Target, a Streptomyces endonuclease/exonuclease/phosphatase family protein: EYPDGGSEDRGYLAVTTLVGGRPVRVFNTHLAQRRQEEVRAGQVEVLAAEVARHDRAIVLGDFNAVPRAPELGPMWALAADTDPGCRASTARTDACTTTTDWDSKFDYVFLRGITARTHRVRPSPHSDHHLLHTDLNQD

Starting minibinder, 88 residues: SVAVKVDDDEIEVTIDSDDDGGVEVEAEVDDDGLRLTVDASMDAGERFVARARKDDDGRVTIFMALDDLSHVSLITVSDDNIRVYKFS

This is the structural model for those sequences.
Amino acid sequence: EYPDGGSEDRGYLAVTTLVGGRPVRVFNTHLAQRRQEEVRAGQVEVLAAEVARHDRAIVLGDFNAVPRAPELGPMWALAADTDPGCRASTARTDACTTTTDWDSKFDYVFLRGITARTHRVRPSPHSDHHLLHTDLNQD
Amino acid sequence: SVAVKVDDDEIEVTIDSDDDGGVEVEAEVDDDGLRLTVDASMDAGERFVARARKDDDGRVTIFMALDDLSHVSLITVSDDNIRVYKFS
Repeated sequence: EYPDGGSEDRGYLAVTTLVGGRPVRVFNTHLAQRRQEEVRAGQVEVLAAEVARHDRAIVLGDFNAVPRAPELGPMWALAADTDPGCRASTARTDACTTTTDWDSKFDYVFLRGITARTHRVRPSPHSDHHLLHTDLNQD
Repeated sequence: SVAVKVDDDEIEVTIDSDDDGGVEVEAEVDDDGLRLTVDASMDAGERFVARARKDDDGRVTIFMALDDLSHVSLITVSDDNIRVYKFS
């Protein structure tokens, strides 16, 4: 539900494809900007409810929230980020590699039922957000 | 509106929404097992693109773009690896 009584305000694209005969679900999202914490929390609730329906999922995007932000709690309950130093129990700023030119982590690749082998973050000359890439195990 | 293009080794789904809501599309290329199911939750006026292509080695590359191509991801899937790139 949203303040203006309109339709659901959801911002994600999800695809499912088969990998070795097994489904993998990929969500790509861009959540509401910084000062819209309650909008962002609603977006995460909707997204997390859908993510929870899948055994294997990759949930990536610009969440516009730092790791310790309360609105990310549902994602931390369902999945782990590809940054090995960034976990629900250690989601303090010092342990997580930042993804923006102003030293915040806003960009995530959350994994559910999948483990990461690598996590890399590289600055981009054409964006104030950094390029993320990761190699994942097939299991 | 929803546009689906299917070639020999490629599926592309483009979604332009005039209304808020969910969109679900399923498309497949039979003989090689390339299948793409697309779900979207969109605001009015948004444009999303999902494209999957299978190459000669059997590798599947998925391109996903939100809005005006400002939030792009590329996922490459092979027998032993999944590689994800997220661009902002």

The site lay mainly on the target's strands. Binder strand 4 paired with the backbone of target Tyr12 to Thr16, binder strand 8 paired with target Leu132 to Leu136, and the strands between covered target residues including Leu13, Val15, Asn28 and Leu60. All structures, and all gains, losses and ties reported here, came from computation rather than measurement. Mutated residues belong to the binder and their contact partners to the target. Each variant was built on, and compared with, the incumbent, the best design up to then.

The first variant was Arg35Ala/Val84Asp/Ser88Tyr. Arg35 had grazed Thr16 to Leu18, Val84 had rested against Ile58, Thr134 and Leu136, and Ser88 had touched Ser127 and His129. Predicted affinity fell sharply. Asp84 lost the packing and the backbone pairing with Thr134 and lay near target Asp135, while Tyr88 only brushed Leu131. Placing a carboxylate by a nonpolar patch and another acid was probably costly.

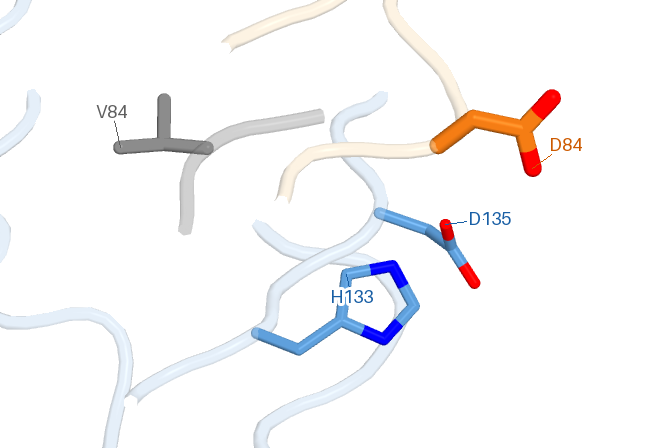
Val84Asp near target His133 and Asp135, with the old binder laid onto the new pose (old side chain gray, new orange, target blue). Each close-up shows one of several predicted models, with close polar atoms joined by dashes; a bond that most other predictions lack is treated as absent in the text.

Phe48Val/Ile62Leu/Asn81Tyr changed residues that had contacted Tyr12 and Leu13, covered Val15 and Thr17, and hydrogen-bonded to Arg117 and Asp135, respectively. Predicted binding was essentially unchanged. Val48 kept Leu13, Leu62 added Val26, and Tyr81 gave up the hydrogen bonds. Those bonds were either dispensable or offset by the new packing.

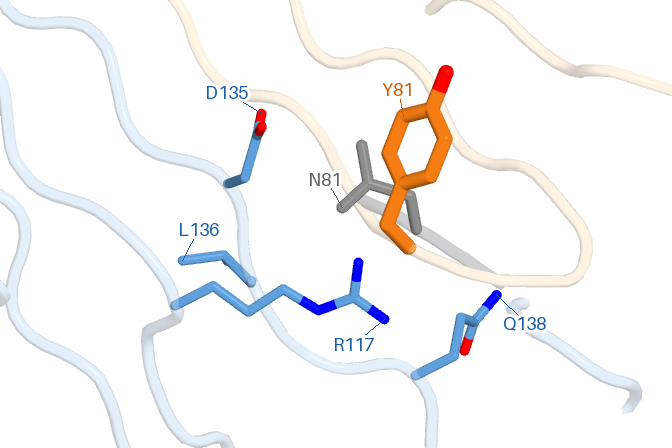
Asn81Tyr with target Arg117, Asp135, Leu136 and Gln138.

In Glu46Gln/Val72Ile/Ile82Thr, the first two sites had only skimmed Arg10 and Asn28, whereas Ile82 had lain against Leu136 and Gln138. The variant outperformed the start in silico and became the incumbent. Thr82 kept the backbone pairing with Leu136, reached Val19 and hydrogen-bonded to Gln138. Threonine, strand-friendly yet polar, plausibly suited this edge, though removing binder charge near target Asp9 may also have helped.

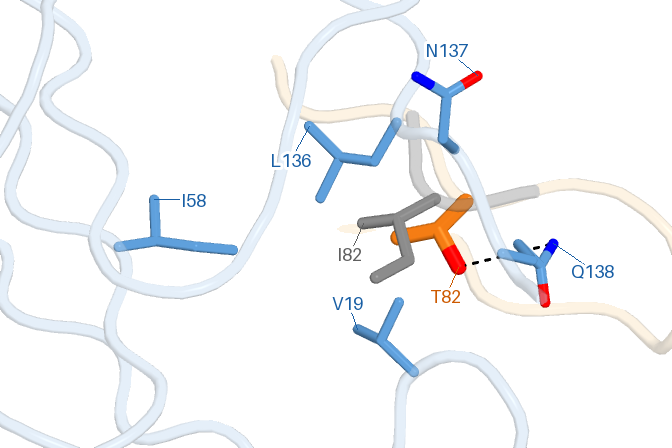
Ile82Thr among target Val19, Ile58, Leu136 and Gln138.

Next came Asp39Ala/Ala40Leu/Val84Ile. Asp39 had formed a salt bridge with Arg25, Ala40 had glanced off Tyr12 and Leu13, and Val84 had touched Thr134 and Leu136. Predicted affinity fell. Leu40 met Leu13 and Ile84 added Ile58, but Ala39 retained only its backbone pairing with Ala14. The added packing perhaps failed to repay the lost salt bridge.

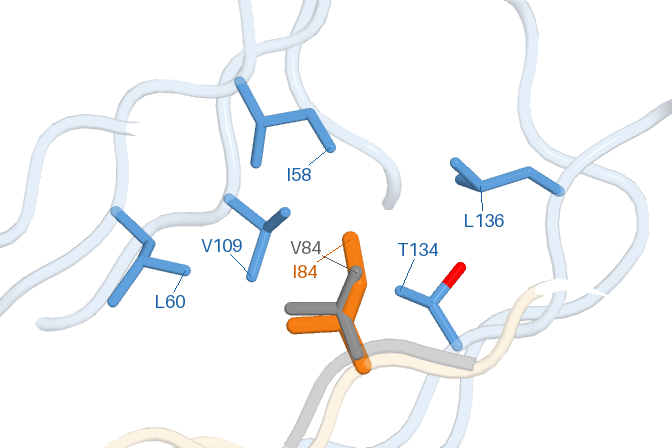
Val84Ile among target Ile58, Leu60, Thr134 and Leu136.

Arg83Gln/Val84Gln/Ser88Arg altered strand 8 and the tail, where Arg83 had been salt-bridged to Asp135, Val84 had paired with Thr134, and Ser88 had lightly touched Ser127 and His129. Predicted binding was much weaker, and no reliable pose emerged. A polar residue at 84 was again suspect, although both such variants also enlarged Ser88, and this one removed a positive partner for target Asp135.

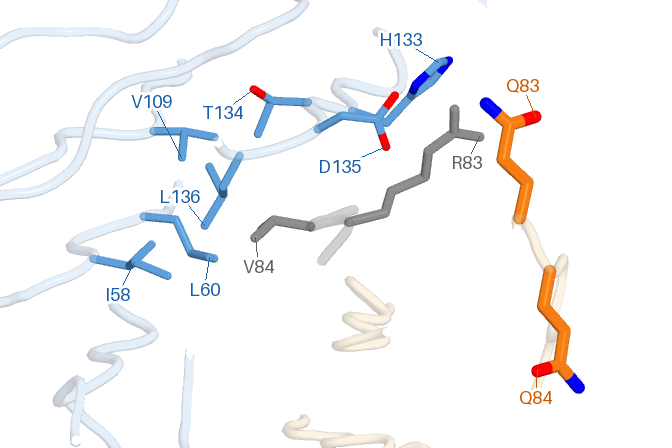
Val84Gln and Arg83Gln near target Ile58, Thr134, Asp135 and Leu136, with the variant laid onto the incumbent's pose.

Leu36Ile/Ala50Asp/Tyr85Ala replaced a leucine against Val15, an alanine just reaching Leu13 and Val15, and a tyrosine against Leu131 and His133. It underperformed badly in silico, with a placement too uncertain to read contacts from. A charge at 50, facing nonpolar target residues, was a plausible cause, but the mutations were not separated.

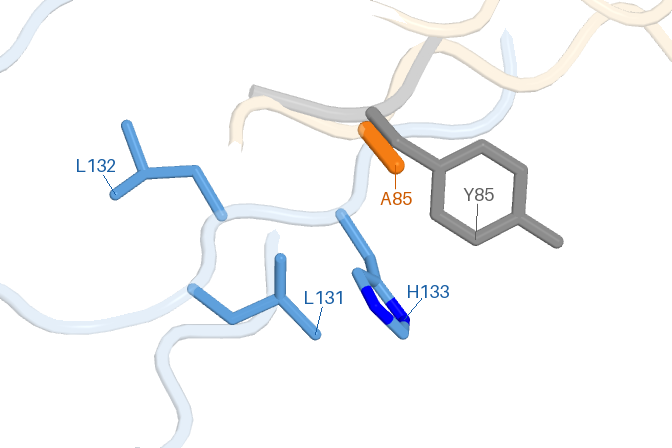
Tyr85Ala beside target Leu131, Leu132 and His133.

Before Phe48Asn/Ala65Thr/Phe87Trp, Phe48 had covered Tyr12 and Leu13, Ala65 had brushed Leu13 and Asn28, and Phe87 had leaned on Leu131. The variant's predicted binding was weaker. Thr65 and Trp87 kept similar contacts, but Asn48 scarcely reached Leu13. Since valine had been tolerated at 48, nonpolar character seemed to matter more there than a ring.

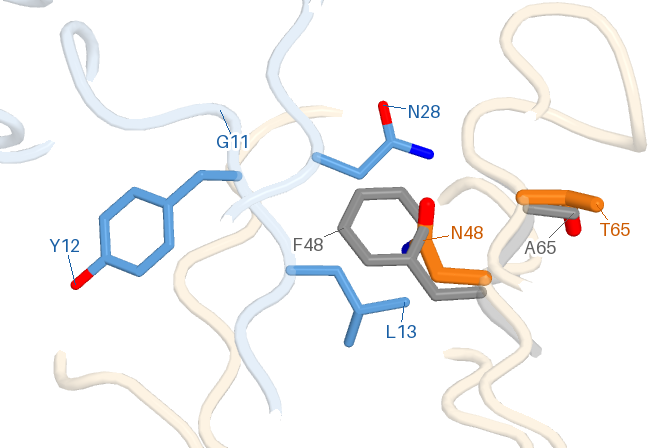
Phe48Asn and Ala65Thr near target Tyr12, Leu13 and Asn28.

Met42Ser/Val49Ala/Asp80His involved a loop methionine with no lasting partner and residues marginally touching Leu13 and Gln138. Predicted affinity dropped steeply. The new side chains made only faint contacts, while binder Phe48 lost Tyr12 and binder Tyr85 lost Leu131. These shifts did not explain so large a drop.

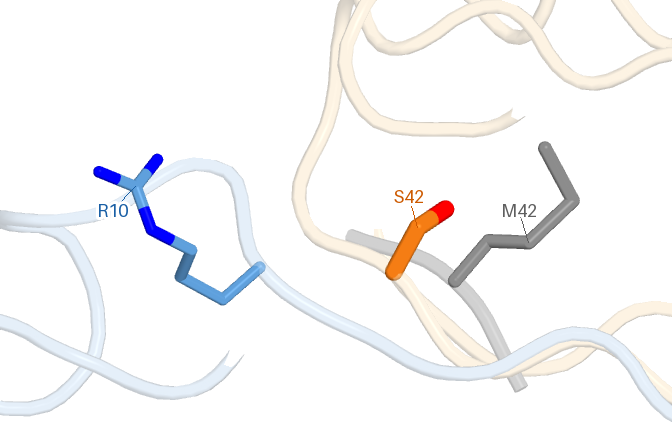
Met42Ser near target Arg10.

With Arg35Phe/Asn81Gln/Arg83Tyr, the outgoing residues had grazed Thr16, hydrogen-bonded to Arg117 and Asp135, and formed a salt bridge with Asp135, respectively. This variant underperformed in silico. Phe35 settled against Thr16, Gln81 made a backbone hydrogen bond with Gln138, and Tyr83 lay over His133 and Asp135. Aromatic packing was probably a poor exchange for the polar partners of target Asp135.

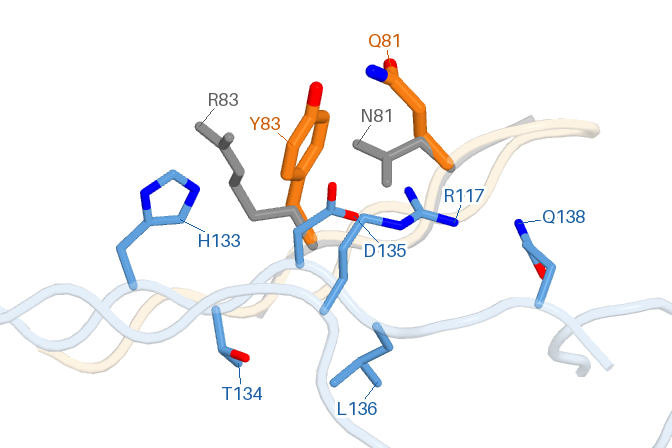
Arg83Tyr and Asn81Gln with target Arg117, His133, Asp135 and Gln138.

Ala40Leu/Asp43Arg/Met64Asn followed. Ala40 had lain near Tyr12 and Leu13, Asp43 had touched Ser7, and Met64 had spanned Leu13, Ala14, Val15, Val26 and Asn28. Predicted binding was far weaker. Arg43 found Glu8 and Asn64 hydrogen-bonded to His30, but the pose shifted and strand 4 slipped register, with binder Thr37 pairing with Ala14 instead of Thr16. Losing the central nonpolar side chain likely contributed, as might the bulk at 40.

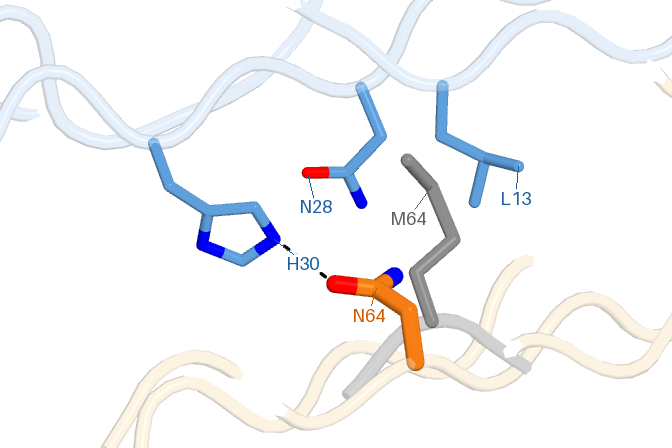
Met64Asn with target Leu13, Asn28 and His30, with the old binder laid onto the new pose.

In Thr37Asp/Ser73Ala/Lys86Leu, Thr37 had paired with Thr16, Ser73 had touched Leu60, and Lys86 had contacted Leu60 and Gly61 while salt-bridging Asp107. Predicted affinity rose, and this variant became the incumbent. Asp37 took over the Arg25 salt bridge from binder Asp39, Ala73 stayed on Leu60, and Leu86 nestled against Gly61 and Leu132. Binder Ser88 now hydrogen-bonded to Asp107. Less polar cover around target Leu60 and Leu132, and an acid away from target Glu50, could each have helped.

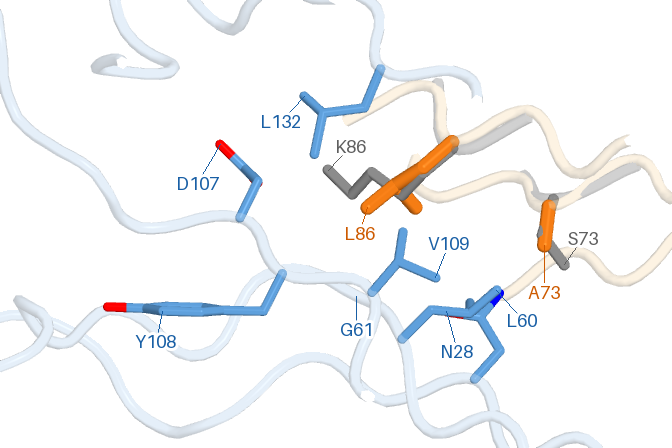
Lys86Leu and Ser73Ala with target Leu60, Gly61, Asp107 and Leu132.

Ile15Tyr/Val38Ile/Ala40Glu changed one residue without a stable partner and two that skimmed the Tyr12 to Val15 strand. In silico it underperformed by a wide margin. Glu40 pressed against Leu13, and binder Ser41 and Phe48 both lost their packing with Tyr12. Every enlargement of Ala40 had accompanied a loss, suggesting limited room there.

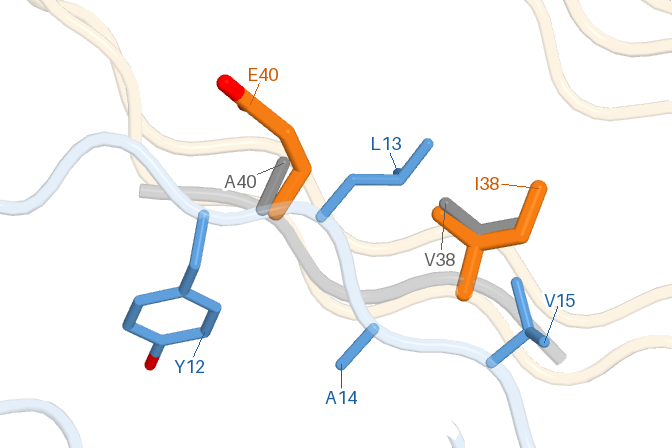
Val38Ile and Ala40Glu along target Tyr12 to Val15.

For Asp39Glu/Asp43Ala/Met64Leu, the original residues had paired with Ala14, hydrogen-bonded to the Arg10 backbone, and covered the patch around Val15. Predicted affinity held level. Glu39 reached Tyr12 and Arg25 but remained near Glu50, and Ala43 lost the hydrogen bond. Leu64 kept Leu13, Val15 and Asn28, apparently supplying the nonpolar cover that asparagine had not.

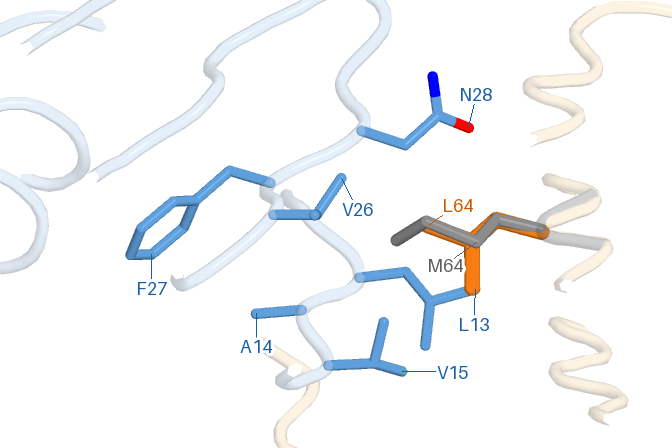
Met64Leu with target Leu13, Val15, Val26 and Asn28.

Ile15Phe/His71Ser/Tyr85Ser replaced an isoleucine with no regular contact, a histidine bonded to Asn28 and His30, and the tyrosine on Leu131 and His133. It matched the incumbent in silico. Phe15 reached Leu13, Ser71 hydrogen-bonded to Asn28, Ser85 to His133, and binder Ser70 to His30. New contacts seemed to compensate, so lost bulk at 85 was unlikely by itself to explain the earlier result with Tyr85Ala.

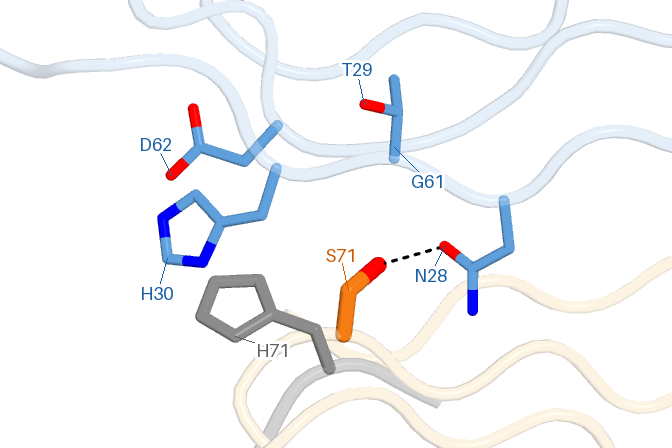
His71Ser near target Asn28, His30 and Asp62.

In Ser41Phe/Asp43Tyr/Gln46Tyr, aromatics replaced residues that had contacted Tyr12, the Arg10 backbone and Asp9. Predicted binding weakened. Phe41 added target Val46 and Tyr43 lay against Arg10, but the hydrogen bond from position 43 disappeared and the Arg25 salt bridge reverted from binder Asp37 to Asp39. The rings may have nudged strand 4 out of its preferred seat.

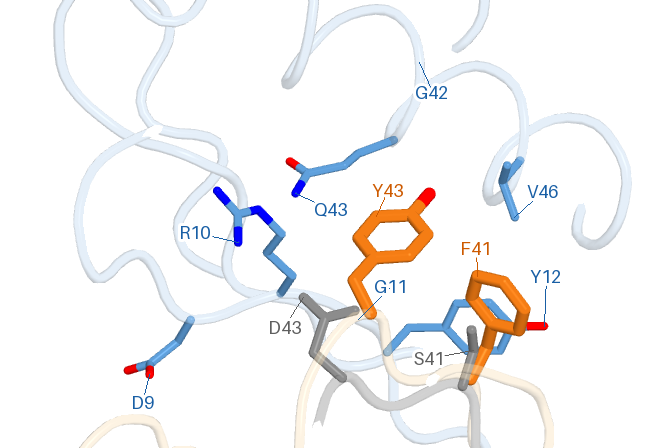
Asp43Tyr and Ser41Phe near target Arg10, Tyr12 and Val46.

Phe63Val/His71Ser/Val84Leu combined a site lacking a steady partner, the histidine at Asn28 and His30, and the valine on Thr134. No clear change in predicted affinity resulted. Binder Ser71 and Ser70 again bonded to Asn28 and His30, and Leu84 reached Ile58 and Leu136 with its backbone pairing intact. Position 84 evidently could accommodate a larger aliphatic residue.

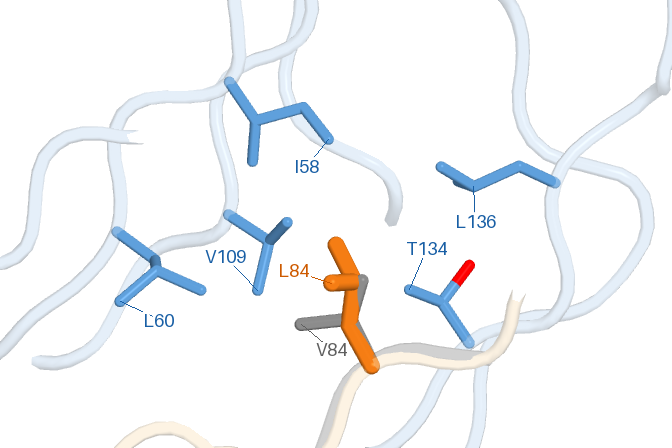
Val84Leu among target Ile58, Leu60, Thr134 and Leu136.

In Ser41Gly/Leu66Thr/Val77Trp, Ser41 had touched Tyr12, Leu66 had covered Leu13 and Asn28 to His30, and Val77 had met Leu18. Predicted affinity fell. Trp77 spread over Leu18 to Gly21, but Gly41 kept only its backbone pairing, Thr66 lost Thr29 and His30, and binder Asp37 again ceded Arg25 to Asp39. Peripheral gains probably did not offset thinner central packing and a more flexible strand.

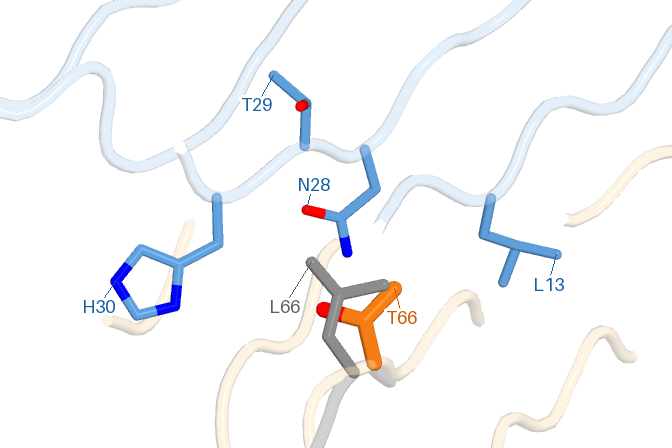
Leu66Thr with target Leu13, Asn28, Thr29 and His30.

The best design overall carried Thr37Asp/Glu46Gln/Val72Ile/Ser73Ala/Ile82Thr/Lys86Leu. Its predicted binding was much stronger than the start's, and its interface was modelled with confidence.

Final minibinder: SVAVKVDDDEIEVTIDSDDDGGVEVEAEVDDDGLRLDVDASMDAGQRFVARARKDDDGRVTIFMALDDLSHIALITVSDDNTRVYLFS

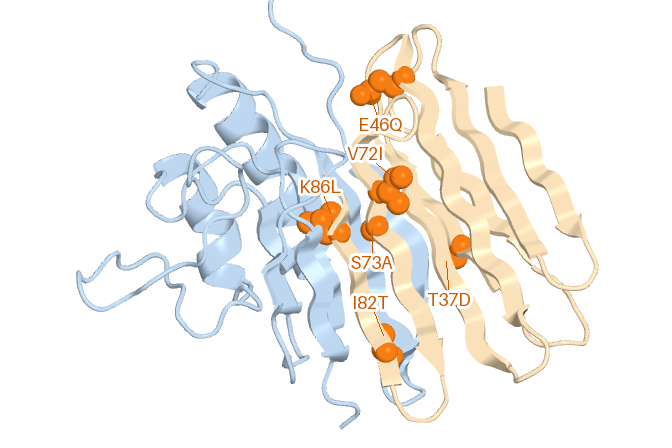
The final complex, with the target pale blue, the binder pale orange and side chains differing from the start as orange spheres.

Although no mutation was tested alone, the predictions favored a binder held by two backbone pairings: positions 37, 39 and 41 with target Thr16, Ala14 and Tyr12, and positions 82, 84 and 86 with target Leu136, Thr134 and Leu132. Between them, they favored nonpolar side chains at binder 48, 64, 66 and 84, with alanine at 73 and leucine at 86 over the target's Leu60 and Leu132 patch. At the edges they favored an acid at 37 for target Arg25, arginine at 83 for target Asp135, and threonine at 82, while serine could serve at 71 and 85. They disfavored variants with polar or charged residues at binder 48, 50, 64 or 84, larger residues at 40 or 88, or aromatics crowded into 41, 43 and 46.